Designing a nanobody against HisH

The target is bacterial HisH, a subunit of imidazole glycerol phosphate synthase: MIAIVDYDIGNVGSVLNMLRKVGAQAQITRDPDTLRAADKLVLPGVGAFDEAVANLRRFGLWELLDELVLQARKPILGVCLGAQLMTRSSEEGSQPGFGWLDARIQRFRSTSETPLRVPHMGWNLVTPTRPDIGIFQDVPTPMRFYFVHSYHMVTDDPALALATTPYGQPFVSVLGRDNILAMQYHPEKSHKYGLQIYRNFAERFPSC

The starting binder is a 112-residue nanobody: EVQLVESGGGLVQAGGSLRLSCVASGITLSLNTMAWYRQPPGNERDWVATIVSGLTIYADSVKGRFTVSRDNAKNTLYLQMNSLEPEDTATYYCWDLTNDIWGQGTLVTVSS

Here is the predicted structure of the unmutated complex.
Amino acid sequence: MIAIVDYDIGNVGSVLNMLRKVGAQAQITRDPDTLRAADKLVLPGVGAFDEAVANLRRFGLWELLDELVLQARKPILGVCLGAQLMTRSSEEGSQPGFGWLDARIQRFRSTSETPLRVPHMGWNLVTPTRPDIGIFQDVPTPMRFYFVHSYHMVTDDPALALATTPYGQPFVSVLGRDNILAMQYHPEKSHKYGLQIYRNFAERFPSC
Amino acid sequence: EVQLVESGGGLVQAGGSLRLSCVASGITLSLNTMAWYRQPPGNERDWVATIVSGLTIYADSVKGRFTVSRDNAKNTLYLQMNSLEPEDTATYYCWDLTNDIWGQGTLVTVSS
């Protein structure tokens, strides 16, 4: 059973619908006993970084998720804001993230040399950084997903970077290691591409 | 119009070094995800390394021996290959993953 973390932020209904559509048993919950019993976790999110941190702490989920991911080693997928929470920090806010991934969040910068519309919004290419990354197996190519964000993931650790997306300078759109995946886009809004991601998460992740 | 041209291949003894170049035209290398692949004789293409936004990522078989770099002024991607082994014998290709464009390849032969 896959638990979708409900902290009053994120498109939890669409994630549930996608997981059920691929045949997974899934439940939206903030109940600690249900979260501890889950095989895998999904951390969704949209909106403000510090508000998300505040909600997770208010519902008593911050330390619980930290335990379940780091000590119990439960597979977890972070989506959009949920992915950003897995990093150390964000320029959007003043609160620290979970720090599970050695990365940070920076705002897109529009310059005269590289004019950009902010937010980055719409369908865009997601290119794996190396072959045979299991979460991307059987996803139709070229992979395209729906993005809506003004801030993006940055890392200096090449081992964490699983996929990139062109938007001015290319940025890392998927981070991961071990049991932890962070996806900047919305697989739940990405039709056949997103369905295959959720199938791979349910059936294969974190196995090779 | 978009072209990648590899060069610098040749015959080298085991333990030796070579530097491959990939010159791009019609694109700006620093704005794309770029990779090196190699095809050993009679085998499939194997991934060697990827460079994106200053990050370099290597296949386990080449870590510590190979280094990817680029020269933005020359729009050129490099593969520095050190401590070469006979198993490194292959045709080496550069690949623009963003546009799905391959170069023609350059042959590297490592003798015992």

The site spans strands, loops and a little helix. The nanobody's CDR2 lies against target Thr129, Thr155, Asp156, Pro158, Thr164 and Pro170. CDR1 reaches target Thr164 and Gln169, CDR3 meets Thr127, and the framework rests on Arg130 and Pro131. Numbering runs sequentially along each chain, without an antibody scheme.

All structures and binding effects described here are computed, not measured at the bench. Each variant is built from and compared with the template, the best design so far.

1. What does L97Q do in CDR3, where the binder's Leu97 rests against target Thr127? Result: Predicted affinity decreases. No reliable binding arrangement emerges, so there are no new contacts to read. A polar amide may be unwelcome at this position.

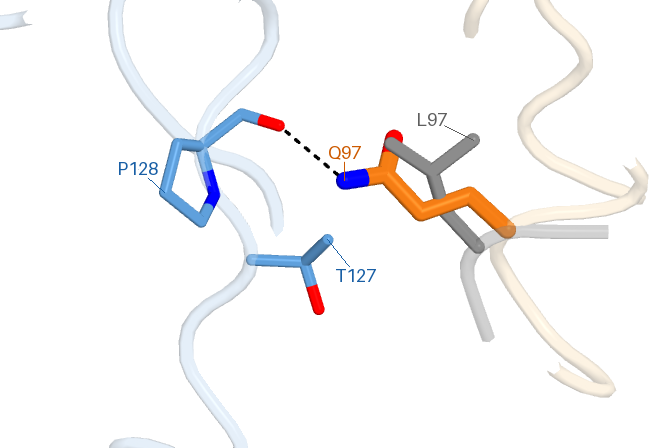
L97Q near target Thr127 and Pro128, with the old side chain gray, the new one orange and target residues blue. These views use one predicted model apiece and draw its polar contacts as dashes; the description keeps to bonds found in a majority of the models.

2. How does L97T fare, putting a shorter, hydroxyl-bearing side chain at the same contact with target Thr127? Result: It comes out behind in the prediction. The placement is again uncertain. Both polar replacements may pay for shedding water without gaining a hydrogen bond.

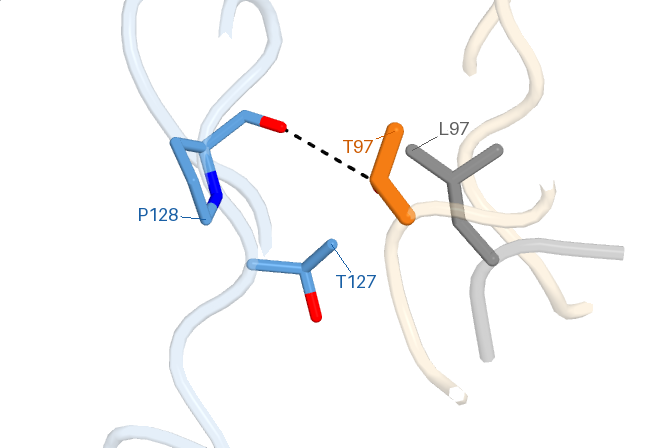
L97T beside target Thr127 and Pro128.

3. What happens with S30I/V52F? In CDR1, Ser30 grazes target Gln169 and Pro170, while Val52 in CDR2 sits on target Thr164 and Pro170. Result: Predicted affinity increases greatly, and this becomes the template. Ile30 packs against target Gln169. Phe52 keeps valine's partners and adds target Thr129, Ala161 and Val172, while binder Thr98 gains contact with target Pro166. The broad ring plausibly covers a patch rich in methyl groups, though this pair alone cannot assign the credit.

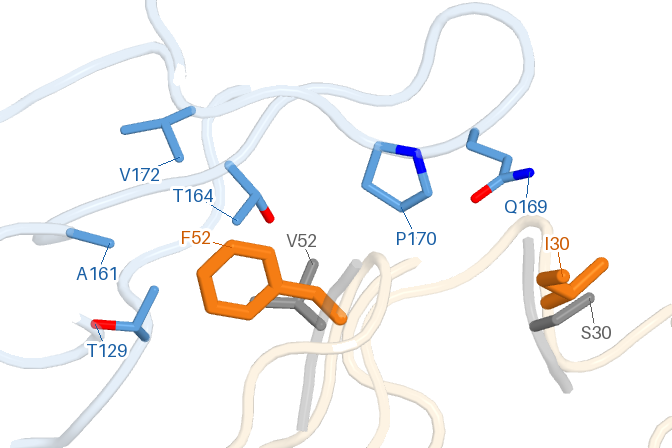
S30I/V52F with target Thr129, Ala161, Thr164, Gln169, Pro170 and Val172.

4. What about F52L/L55I, changing both that ring and CDR2's Leu55, which lies against target Thr155, Asp156 and Pro158? Result: The variant falls far behind in the prediction. It has no dependable modelled position. Both sites stay hydrophobic, so size or shape probably matters, but either substitution could be responsible.

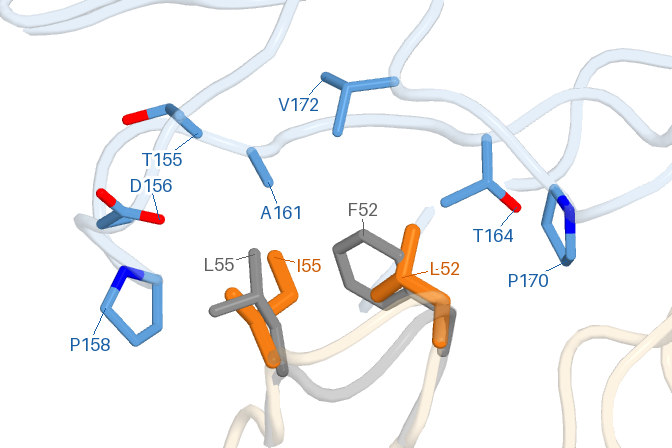
F52L/L55I among target Thr155, Asp156, Pro158, Ala161, Thr164, Pro170 and Val172.

5. How does I30R/L55M compare, altering the binder's contacts with target Gln169 and with Thr155, Asp156 and Pro158, respectively? Result: Predicted affinity decreases. Arg30 only brushes target Gln169 and Pro170, whereas Met55 retains leucine's partners. Long, flexible side chains may cost more to hold in place, although the two effects are not separated here.

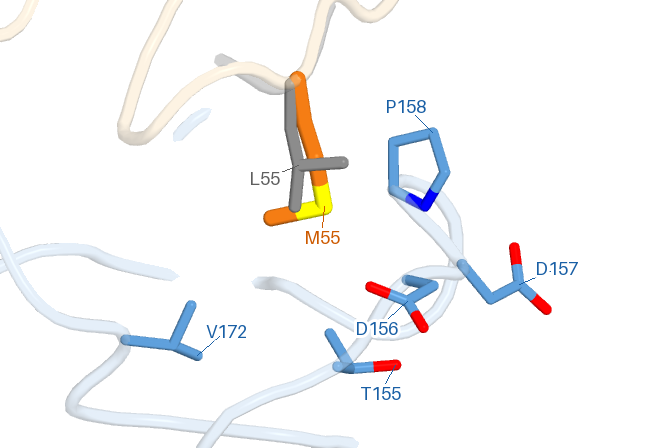
The L55M substitution near target Thr155, Asp156 and Pro158.

6. What follows from I30S, which returns the isoleucine against target Gln169 to serine? Result: The prediction is essentially level, and the template keeps Ile30. Ser30 makes only glancing contact with target Gln169 and Pro170. Since this variant differs from the start solely by V52F, the phenylalanine appears to account for the earlier gain.

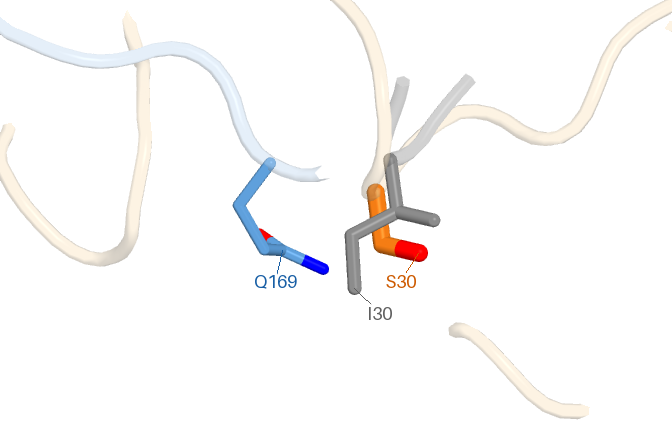
I30S next to target Gln169.

7. What is the effect of T56Q in CDR2, where Thr56 just skims target Pro158? Result: Predicted affinity is about the same, so Thr56 stays. Gln56 hardly reaches that proline either, suggesting a position at the margin of the interface.

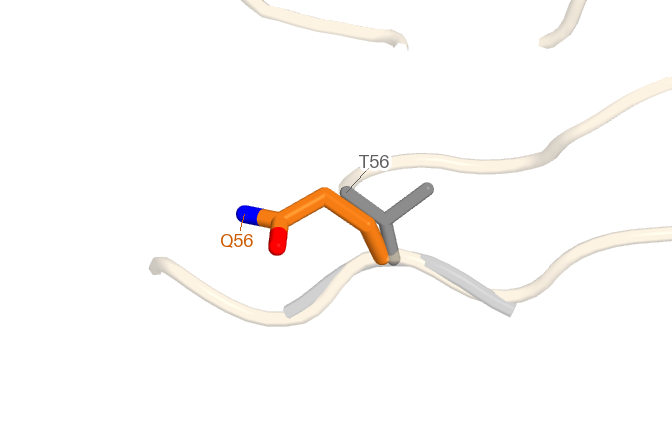
T56Q, with no target residue near enough to be drawn.

8. How does D100Y play out in CDR3, where Asp100 has no consistent contact with the target? Result: It comes out ahead in the prediction and is carried forward. Tyr100 now lies against target Pro142, although binder Leu55 loses its packing with target Pro158. Aromatic faces pair well with proline rings, so the added contact is a likely source of the gain.

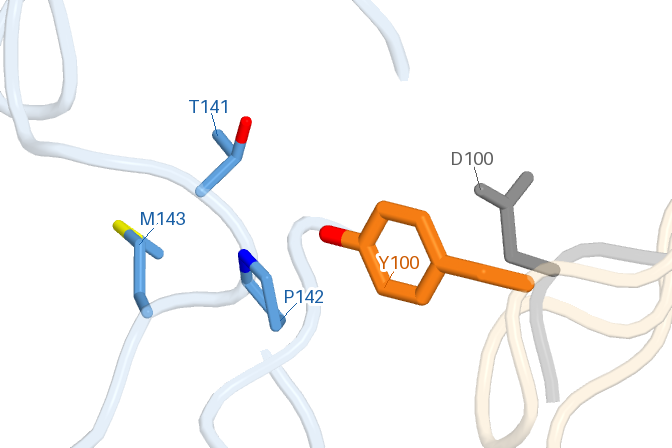
D100Y with target Thr141, Pro142 and Met143.

9. What does F52Y do, adding a hydroxyl to the ring that touches target Thr129, Ala161, Thr164, Pro170 and Val172? Result: There is a decrease in predicted affinity. Tyr52 holds on to target Ala161, Thr164 and Val172 but loses Thr129 and Pro170. The hydroxyl may lack room or a partner, shifting the ring.

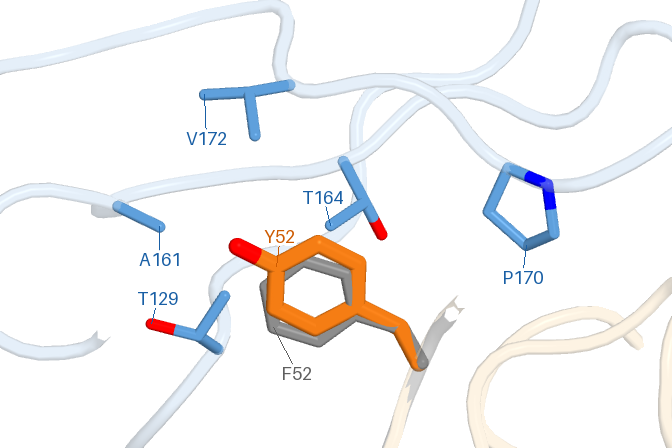
F52Y amid target Thr129, Ala161, Thr164, Pro170 and Val172.

10. What happens when L97A trims the leucine against target Thr127 to a methyl group? Result: Predicted affinity increases, and Ala97 joins the template. Alanine scarcely meets that threonine. Binder Leu55 regains target Pro158, while binder Phe52 gives up target Pro170 and Val172. These contacts do not clearly explain the gain. Perhaps a small nonpolar residue lets the nanobody settle without the polar burden of glutamine or threonine.

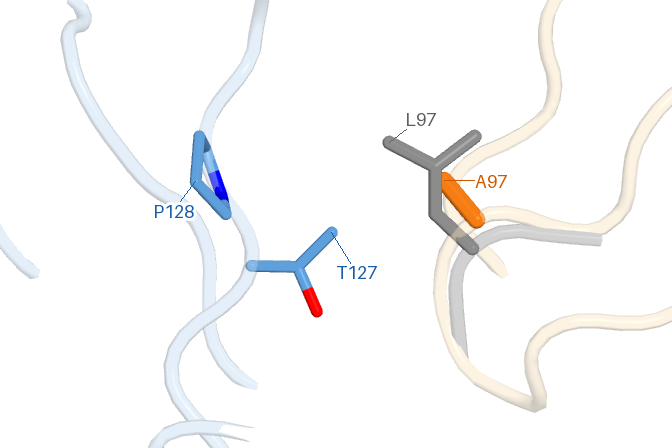
L97A beside target Thr127 and Pro128.

11. How does L55M fare alone, replacing the leucine on target Thr155, Asp156 and Pro158? Result: The prediction hardly moves, and Leu55 is retained. Met55 reaches the same residues, though binder Ile57 loses contact with target Thr129. Either hydrophobic side chain seems to serve. This casts suspicion on Arg30 in variant 5, albeit on a different template.

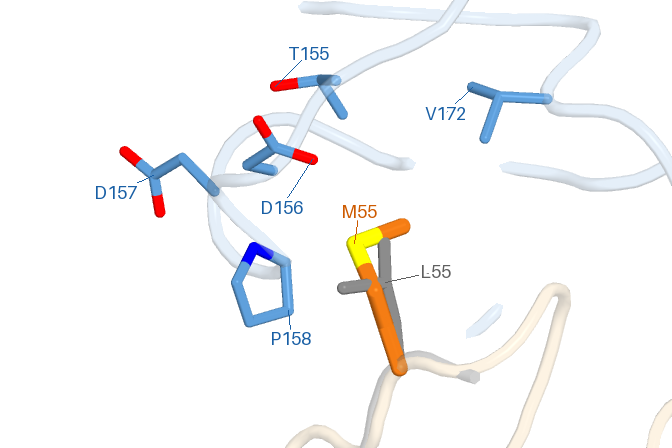
L55M with target Thr155, Asp156, Asp157, Pro158 and Val172.

12. What comes of I57M/A97Y? Ile57 in CDR2 spans target Thr129 and Pro158, while binder Ala97 grazes target Thr127. Result: Predicted affinity decreases sharply. The complex cannot be modelled with confidence. A bulky tyrosine could crowd a spot that favors alanine, or methionine could fit less snugly than branched isoleucine.

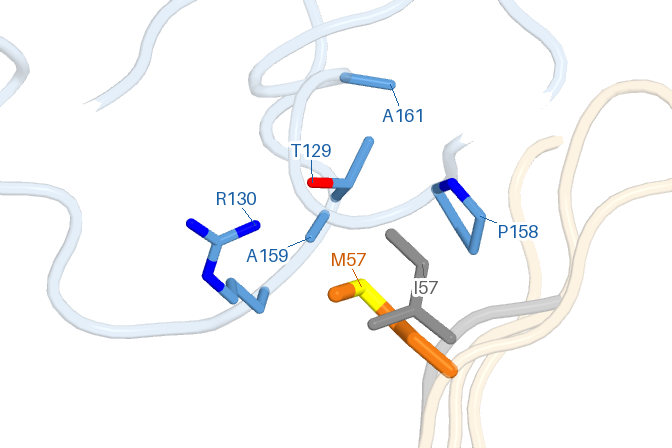
The I57M substitution near target Thr129, Arg130, Pro158 and Ala161.

13. What does F52L do by itself, with the binder's ring now resting on target Thr129, Ala161 and Thr164? Result: This variant comes out far behind in the prediction. Leu52 keeps only target Thr164. Like the original valine, leucine seems to lack the reach and flat face needed to cover this patch.

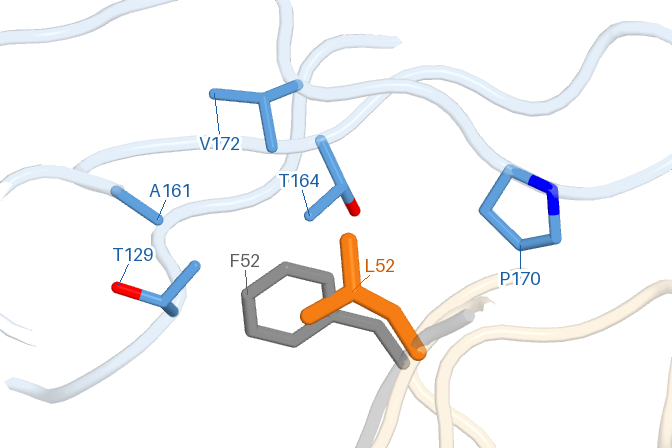
F52L among target Thr129, Ala161, Thr164, Pro170 and Val172.

14. How does S53D/T98S compare? Ser53 in CDR2 hydrogen-bonds to the backbone of target Pro170, and Thr98 in CDR3 leans on target Pro166. Result: A large decrease in predicted affinity follows. No trustworthy pose is available to inspect. Charged aspartate cannot replace serine's hydroxyl as a donor to a backbone carbonyl, and serine lacks threonine's methyl group, so either change might contribute.

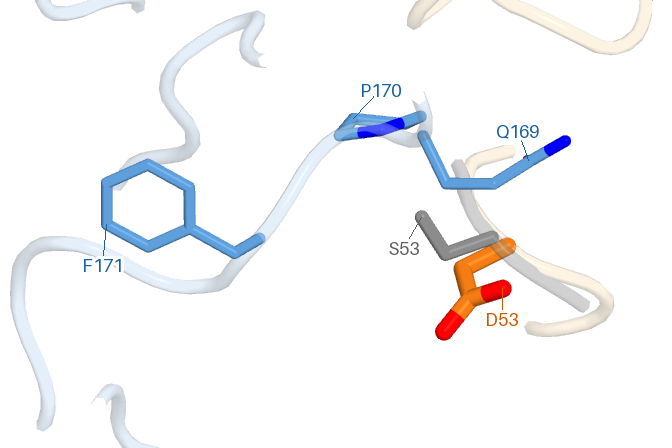
The S53D substitution beside target Gln169, Pro170 and Phe171.

15. What about T56I/T98W, where binder Thr56 skims target Pro158 and binder Thr98 sits against target Pro166? Result: The pair lands far behind in the prediction. Ile56 remains marginal, and Trp98 still meets target Pro166. Binder Ala97 now presses on target Thr127, while binder Leu31 loses target Gly168. The large indole may nudge the nanobody out of position, but neither substitution is tested alone.

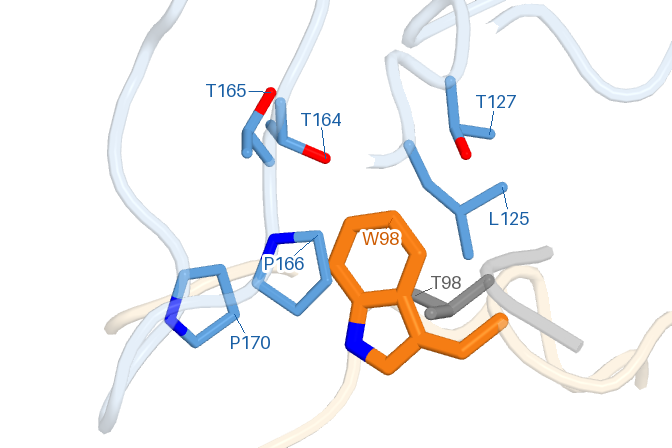
The T98W substitution with target Leu125, Thr127, Thr164 and Pro166.

The best design overall is variant 10, which carries S30I/V52F/L97A/D100Y, has a confidently modelled interface and comes out far ahead of the start in the prediction: EVQLVESGGGLVQAGGSLRLSCVASGITLILNTMAWYRQPPGNERDWVATIFSGLTIYADSVKGRFTVSRDNAKNTLYLQMNSLEPEDTATYYCWDATNYIWGQGTLVTVSS

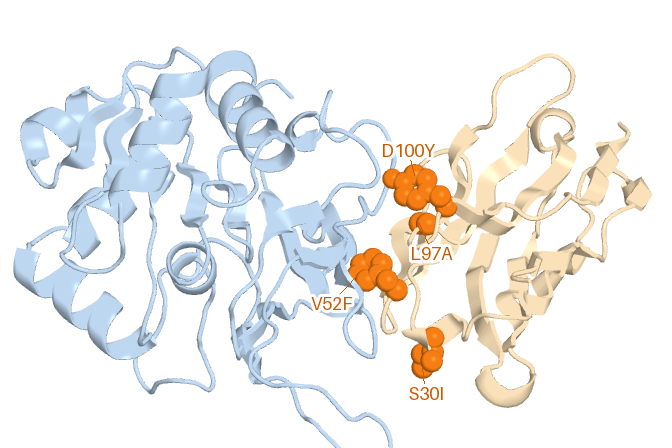
The final complex, with the target pale blue, the binder pale orange and side chains that differ from the start as orange spheres.

What does HisH want from a binder? Most clearly, the predictions favor phenylalanine at binder position 52, spread over target Thr129, Ala161 and Thr164. They also favor tyrosine at 100 against target Pro142, and small, nonpolar alanine at 97. There is latitude at 30 (isoleucine or serine), 55 (leucine or methionine) and 56 (threonine or glutamine).

Around these, the modelled interface keeps hydrogen bonds from binder Thr33 to target Thr164, and from binder Thr50 and Ser53 to the backbone of target Thr129 and Pro170. Binder Leu31, Trp47, Ile57 and Thr98 add packing. None of these supporting residues is varied alone, so their individual worth is uncertain.

The predictions disfavor valine, leucine or tyrosine at 52, and glutamine or threonine at 97. I30R, I57M/A97Y, S53D/T98S and T56I/T98W also call for caution, though that evidence comes only from paired substitutions.